# Nanobody design against a bacterial carrier domain-containing protein

The starting design is a 118-residue nanobody (VHH) that has no reliably defined placement on its target, a bacterial carrier domain-containing protein. All structures and binding changes here come from prediction, not measurement.

Target: MKHEQLVREFFARNAASSLPEGQDGLDVYYLDAGLIDSFGIVTMISDFESALGITFTAEDMQSYEFQTVGGLIGILDRLAASSAA

Starting nanobody: EVQLQESGGGLVQAGGSLRLSCAASGSISSSYIMGWYRQAPGKQREVVAVINSEGSTKYVDSVKGRFTISRDNAKNTVYLQMNSLKPEDTAVYYCNVLRLGPYPSEEWGKGTLVTVSS

The two are predicted to dock like this:
């Protein structure tokens, strides 16, 4: 299952600017680029945990993957697959 | 590493008040969000109130006008003043700090039980 659309829609609603289309958007370091503010990060974590029935771990949040849009999608895909088992 | 020390939970009658405190120890960056979450029996944990390092606040609608989050920057402490408590506010309340920056991290307190009797 792929959560790219879910993530892109989140950034469309909450970010200060649009993500580039395609791979360039996936490579964005959204934490460093200031696309969302501190409340946006709280909203992101809360919305995805509630929508997917998952819980981010400290290891996930400290990972390199958590820093990019594409990496975030990968974390969501992994966590959602684990909770569906 | 940040450690969180919570206090102030307990049993209170409906209409009463409680004040929760959460002291953060250790190194906190200048960019963070601290706040309170709660989890009632059989429900998912929900955000209650958060405050960022700039002092801006956000609340879940069910507590607006009744709860106030504040902070004391000198003590790295965040407070939740809970007024006009209702039985629906019964939950375990968790303090959280979310550090932002190139190495984001999240820390949780142990939780403090708030029971509001009718």
């Amino acid at each position: 299952m792929k959560h790219e659309q879910l993530v892109r829609e989140f950034f469309a609603r909450n970010a200060a600017s649009s993500l580039p289309e395609g791979q360039d958007g996936l490579d964005v370091y959204y934490l460093d680029a200031g696309l969302i503010d501190s409340f946006g990060i709280v909203t992101m974590i809360s919305d995805f945990e509630s929508a997917l029935g998952i819980t981010f771990t400290a290891e996930d949040m400290q990972s390199y993957e958590f820093q990019t849009v594409g990496g975030l999608i990968g974390i969501l895909d992994r966590l959602a697959a684990s909770s569906a088992a | 590493e940040v450690q969180l020390q919570e206090s102030g939970g307990g049993l209170v009658q409906a209409g009463g008040s409680l004040r929760l405190s959460c002291a953060a120890s250790g190194s906190i960056s200048s960019s963070y969000i601290m706040g309170w979450y709660r989890q009632a029996p059989g429900k998912q944990r929900e955000v209650v109130a958060v405050i960022n390092s700039e002092g801006s606040t956000k609340y879940v609608d069910s507590v607006k006008g009744r709860f106030t989050i504040s902070r004391d920057n000198a003590k790295n402490t965040v407070y939740l003043q809970m007024n006009s408590l209702k039985p629906e506010d019964t939950a375990v309340y968790y303090c959280n700090v979310l550090r932002l920056g190139p190495y984001p991290s999240e820390e949780w307190g142990k939780g403090t039980l708030v029971t509001v009797s009718s």

Residues are numbered sequentially along each chain, without an antibody numbering scheme. Each variant is made from, and compared with, the best design so far, called the parent sequence.

## 1. S to R at position 56

Binder S56, in CDR2, has no assignable partner. Given arginine here, predicted binding drops. The placement remains uncertain, so contacts cannot explain the loss.

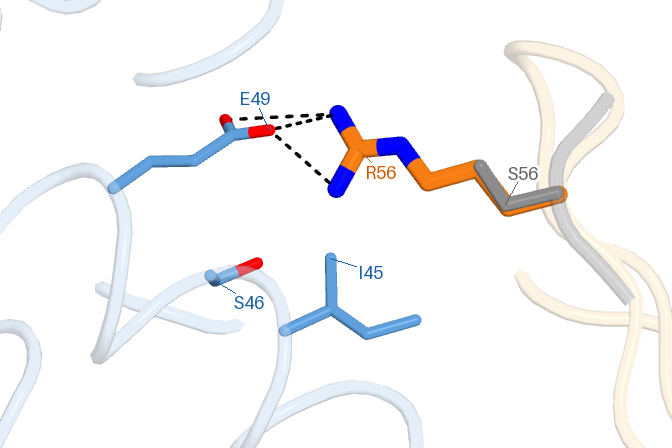
S to R at 56 near target I45, S46 and E49, with the old binder overlaid on the new pose (old side chain gray, new orange, target blue). Only one of the repeated predictions is pictured each time, with dashes for its possible hydrogen bonds; the description keeps to bonds found in a majority of the models.

## 2. E to R at position 106

Binder E106, in CDR3, also lacks a defined partner. With this charge reversal, predicted binding improves greatly, and the variant becomes the parent sequence.

R106 forms a salt bridge with target E49, hydrogen-bonds to the backbone of target F56 and rests against target M61. Arginine probably anchors the loop by pairing a long nonpolar stem with a positive tip, where glutamate would face a like charge.

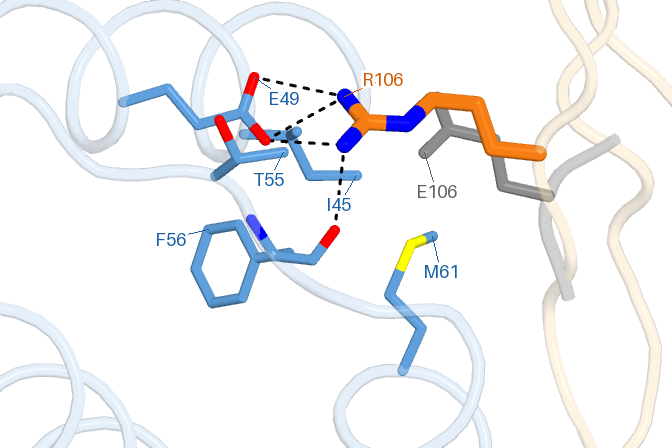
E to R at 106, with target I45, E49, T55, F56 and M61.

## 3. N to D at position 52 and L to F at position 100

Binder N52, in CDR2, hydrogen-bonds to target S38 and touches F39, while L100, in CDR3, lies against S38. One would expect this variant to bind far more weakly than the parent sequence.

It loses its defined placement. Added charge or ring bulk near target S38 could be responsible, but this pair cannot separate them.

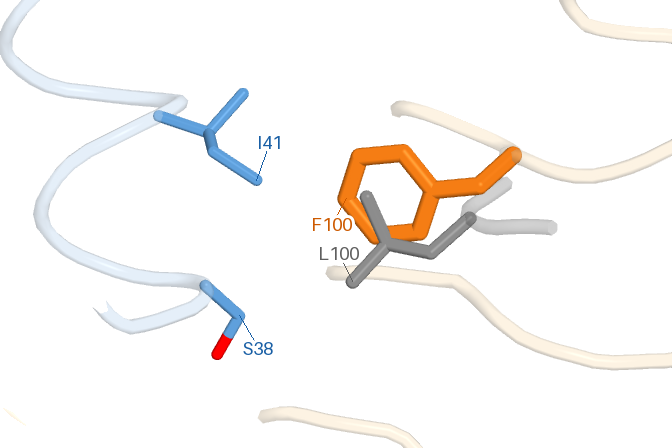
L to F at 100, with target S38 and I41.

## 4. S to E at position 56 and R to Y at position 106

Binder S56 touches target F39, and R106 engages target E49, F56 and M61. Predicted binding drops with these substitutions.

Binder E56 still touches F39. Y106 lies against target I45, E49, F56 and M61 and hydrogen-bonds to E49, but the salt bridge and backbone bond are gone. Elsewhere, CDR3 trades contacts and loses the bond from its P102 backbone to target Q67. The missing positive charge may matter, though neither substitution is isolated.

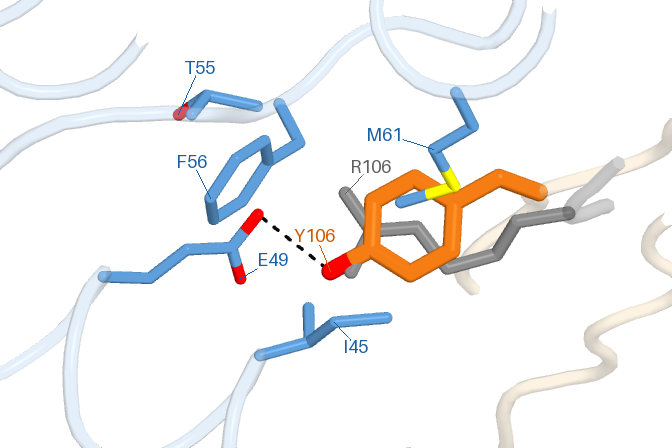
R to Y at 106, with target I45, E49, T55, F56 and M61.

## 5. N to G at position 52 and R to F at position 106

Binder N52 bonds to target S38, and R106 to target E49 and F56. Modelled binding suffers badly, and no dependable pose emerges. Neither replacement can make those side-chain bonds, so either or both may be responsible.

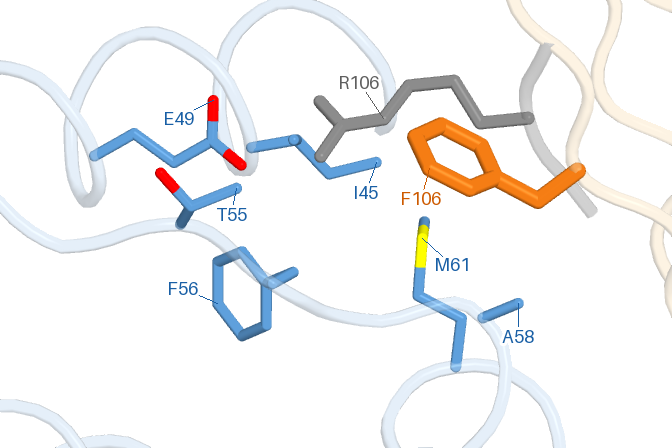
R to F at 106, with target I45, E49, T55, F56, A58 and M61.

## 6. I to Y at position 33

Binder I33, in CDR1, sits against target S38 and V42. The tyrosine variant is expected to bind far more weakly. Its position on the target becomes uncertain, perhaps because the ring is too large to fit against this helix.

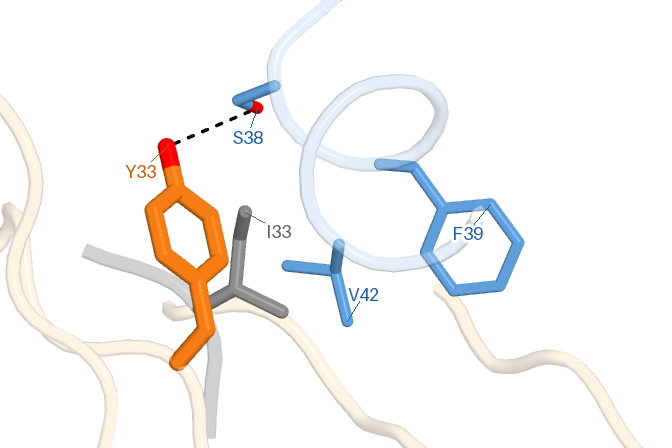
I to Y at 33, with target S38, F39 and V42.

## 7. N to D at position 52

Binder N52 contacts target S38 and F39. With aspartate alone, predicted binding stays about level, and the parent sequence stands.

D52 keeps the F39 contact but loses the S38 hydrogen bond, and binder framework residue Q44 loses its bonds to target S50. These bonds appear dispensable. The collapse in variant 3 therefore probably involves phenylalanine at 100, alone or in combination.

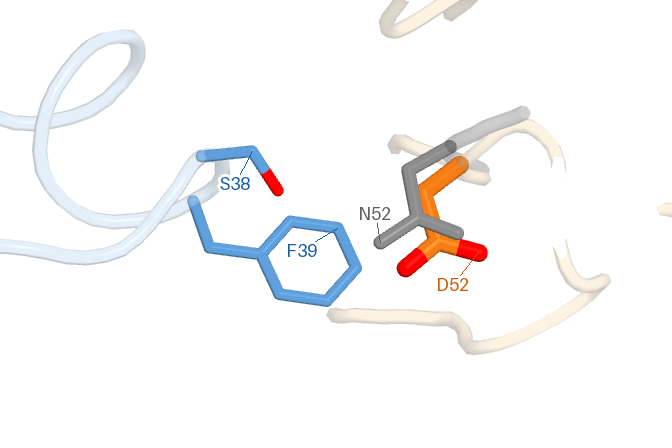
N to D at 52, with target S38 and F39.

## 8. K to F at position 58

Binder K58, in CDR2, leans on target F39. Predicted binding is essentially unaffected, and the substitution is not kept.

F58 also meets F39, and binder V47 reaches target V42, while binder Q44 and N52 lose their hydrogen bonds to the target. A ring seems to serve about as well as lysine's hydrocarbon stem.

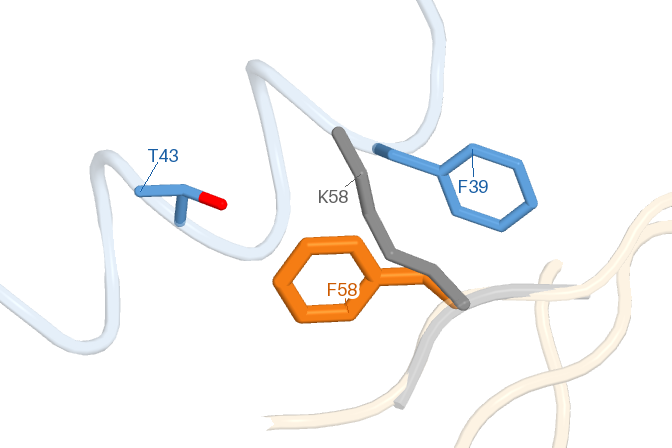
K to F at 58, with target F39 and T43.

## 9. L to D at position 98

Binder L98, in CDR3, touches target I45. One would expect this variant to bind much more weakly. It has no settled pose, plausibly because burying a carboxylate against a hydrophobic surface strips away water without supplying a polar partner.

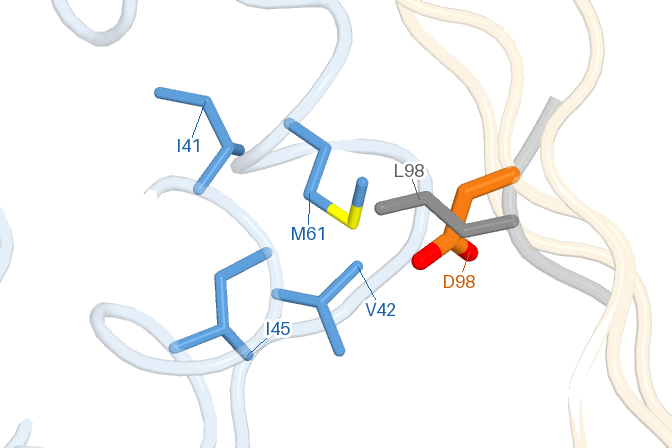
L to D at 98, with target I41, V42, I45 and M61.

## 10. Y to Q at position 103 and R to Q at position 106

In CDR3, binder Y103 rests against target Q62, and R106 pairs with target E49. Computed binding drops sharply, and the placement becomes unreliable. Glutamine cannot form the salt bridge, a plausible cause, although the substitution at 103 may contribute.

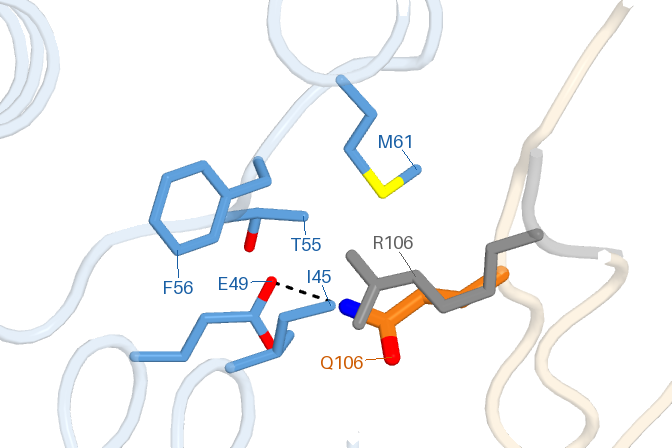
R to Q at 106, with target I45, E49, T55, F56 and M61.

## 11. I to T at position 33

Binder I33 covers target S38 and V42. With threonine, predicted binding suffers.

T33 retains only V42, which binder L98 now also touches. Threonine probably offers too little nonpolar surface. Taken with the tyrosine result, this suggests a site suited to a medium-sized aliphatic residue.

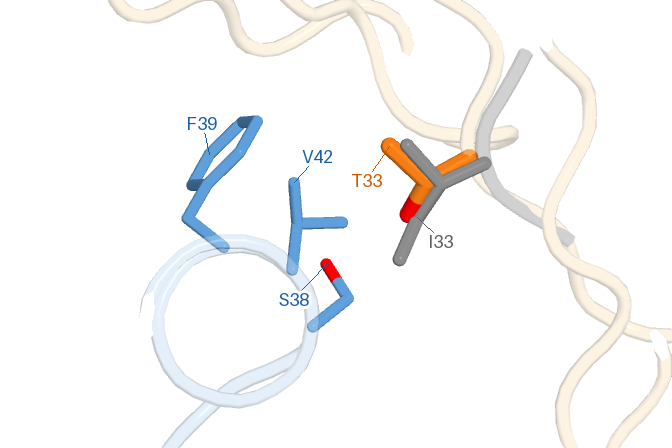
I to T at 33, with target S38, F39 and V42.

## 12. P to I at position 104

Binder P104, in CDR3, touches target L31. The isoleucine variant is expected to bind more tightly, and it becomes the parent sequence.

I104 keeps L31 and extends to target M61 and F66, while binder L98 gains target I41. The branched side chain probably fills this hydrophobic patch better than proline's compact ring.

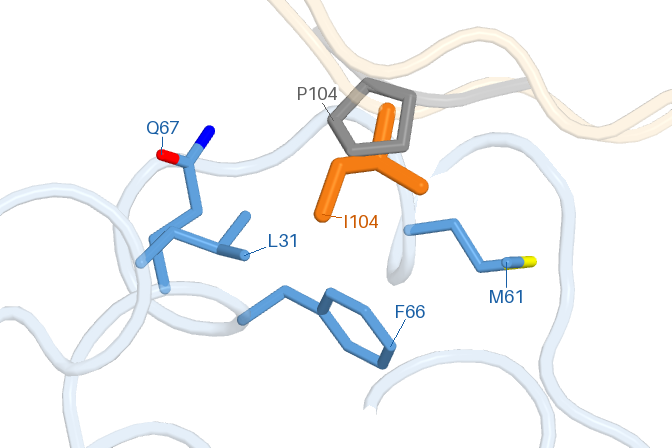
P to I at 104, with target L31, M61, F66 and Q67.

## 13. R to I at position 106

Binder R106 engages target E49, F56 and M61. Given isoleucine, predicted binding drops steeply.

I106 holds only M61. Binder V50 gains target V42, but L98 leaves target I45, and Q44 and N52 each lose a hydrogen bond. This single substitution suggests that nonpolar contact cannot replace arginine's reach and charged tip, consistent with the paired variants carrying Y, F or Q here.

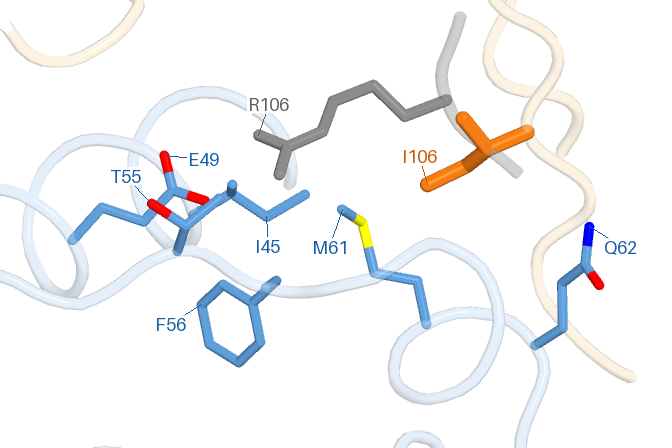
R to I at 106, with target I45, E49, T55, F56, M61 and Q62.

## 14. I to T at position 33 and L to V at position 98

Binder I33 touches target S38 and V42, and L98 touches target I41 and I45. Modelled binding suffers with this pair.

T33 now hydrogen-bonds to target S38 and the backbones of S38 and F39, and touches both residues and V42. V98 reaches only V42. Binder L100 and I104 gain target I41, but I104 loses M61 and N52 loses its S38 bond. The new polar bonds apparently fail to offset the lost contacts. Threonine was already unfavorable alone, so valine's share is unclear.

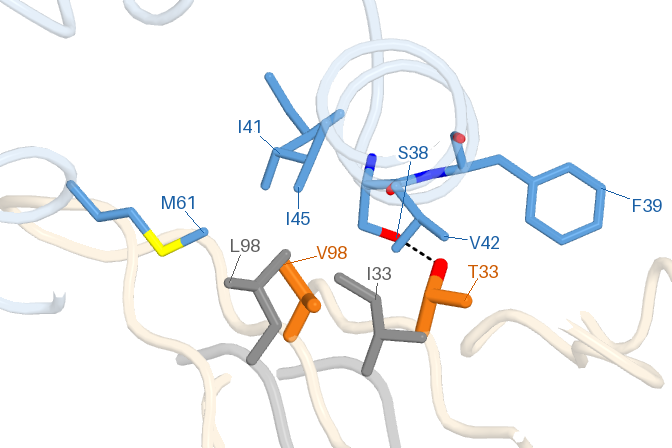
I to T at 33 and L to V at 98, with target S38, F39, I41, V42, I45 and M61.

## 15. K to R at position 58

Binder K58 lies against target F39. One would expect the arginine variant to bind about as tightly, and the parent sequence stays. R58 makes the same contact, suggesting again that this site accepts various large side chains.

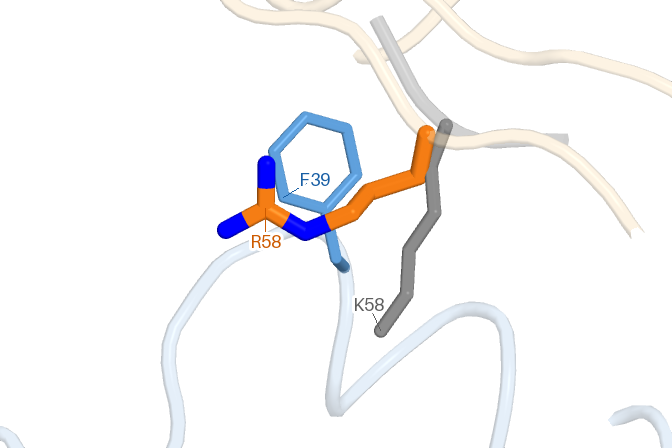
K to R at 58, with target F39.

## 16. Y to G at position 103 and S to Y at position 105

In CDR3, binder Y103 rests against target Q62, which S105 only grazes. Predicted binding rises, and both substitutions are carried forward.

Y105 takes over the Q62 contact, G103 brushes target L31, M61, Q62 and Q67, and binder I104 gains a backbone-to-backbone hydrogen bond with M61. Binder L98 moves from target I41 to V42, and L100 from S38 to I41. Glycine's flexibility and the relocated ring may let the loop settle closer, but neither is tested alone.

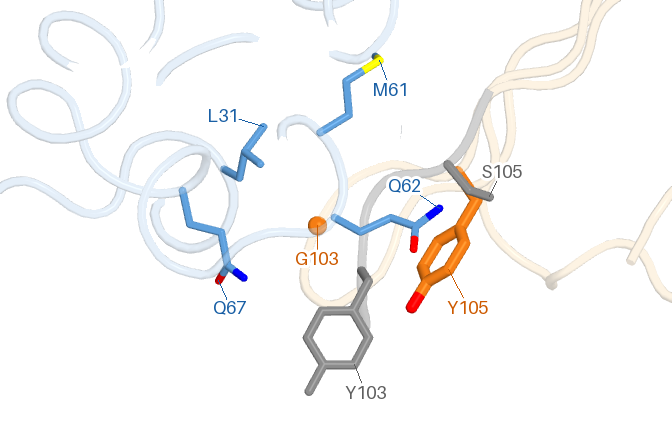
Y to G at 103 and S to Y at 105, with target L31, M61, Q62 and Q67.

## The resulting design

Variant 16 is the best overall, with a confidently modelled interface and far better predicted binding than the start. It carries Y to G at 103, P to I at 104, S to Y at 105 and E to R at 106, all in CDR3.

Final nanobody: EVQLQESGGGLVQAGGSLRLSCAASGSISSSYIMGWYRQAPGKQREVVAVINSEGSTKYVDSVKGRFTISRDNAKNTVYLQMNSLKPEDTAVYYCNVLRLGPGIYREWGKGTLVTVSS

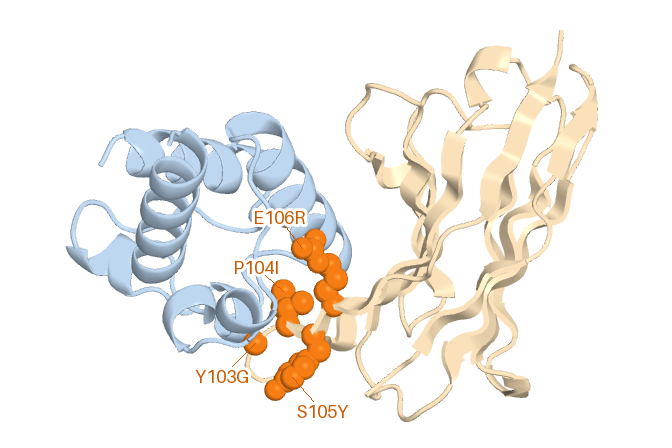
The whole final complex, with the target pale blue, the binder pale orange and side chains that differ from the start as orange spheres.

## What this target wants

The predictions favor arginine at binder position 106, reaching target E49 and the F56 backbone. Beside it, they favor a branched hydrophobic residue at 104 against target L31, M61 and F66, and glycine at 103 together with tyrosine at 105, whose ring meets target Q62.

Along the target helix bearing S38, I41 and V42, they favor keeping the binder's aliphatic I33, L98 and L100. Binder V50, N52, S56 and K58 surround target F39, with room for aspartate at 52 and phenylalanine or arginine at 58.

The predictions argue against replacing R106, placing an acid at 98, or putting tyrosine or threonine at 33. More tentatively, they disfavor phenylalanine at 100 and charged residues at binder position 56.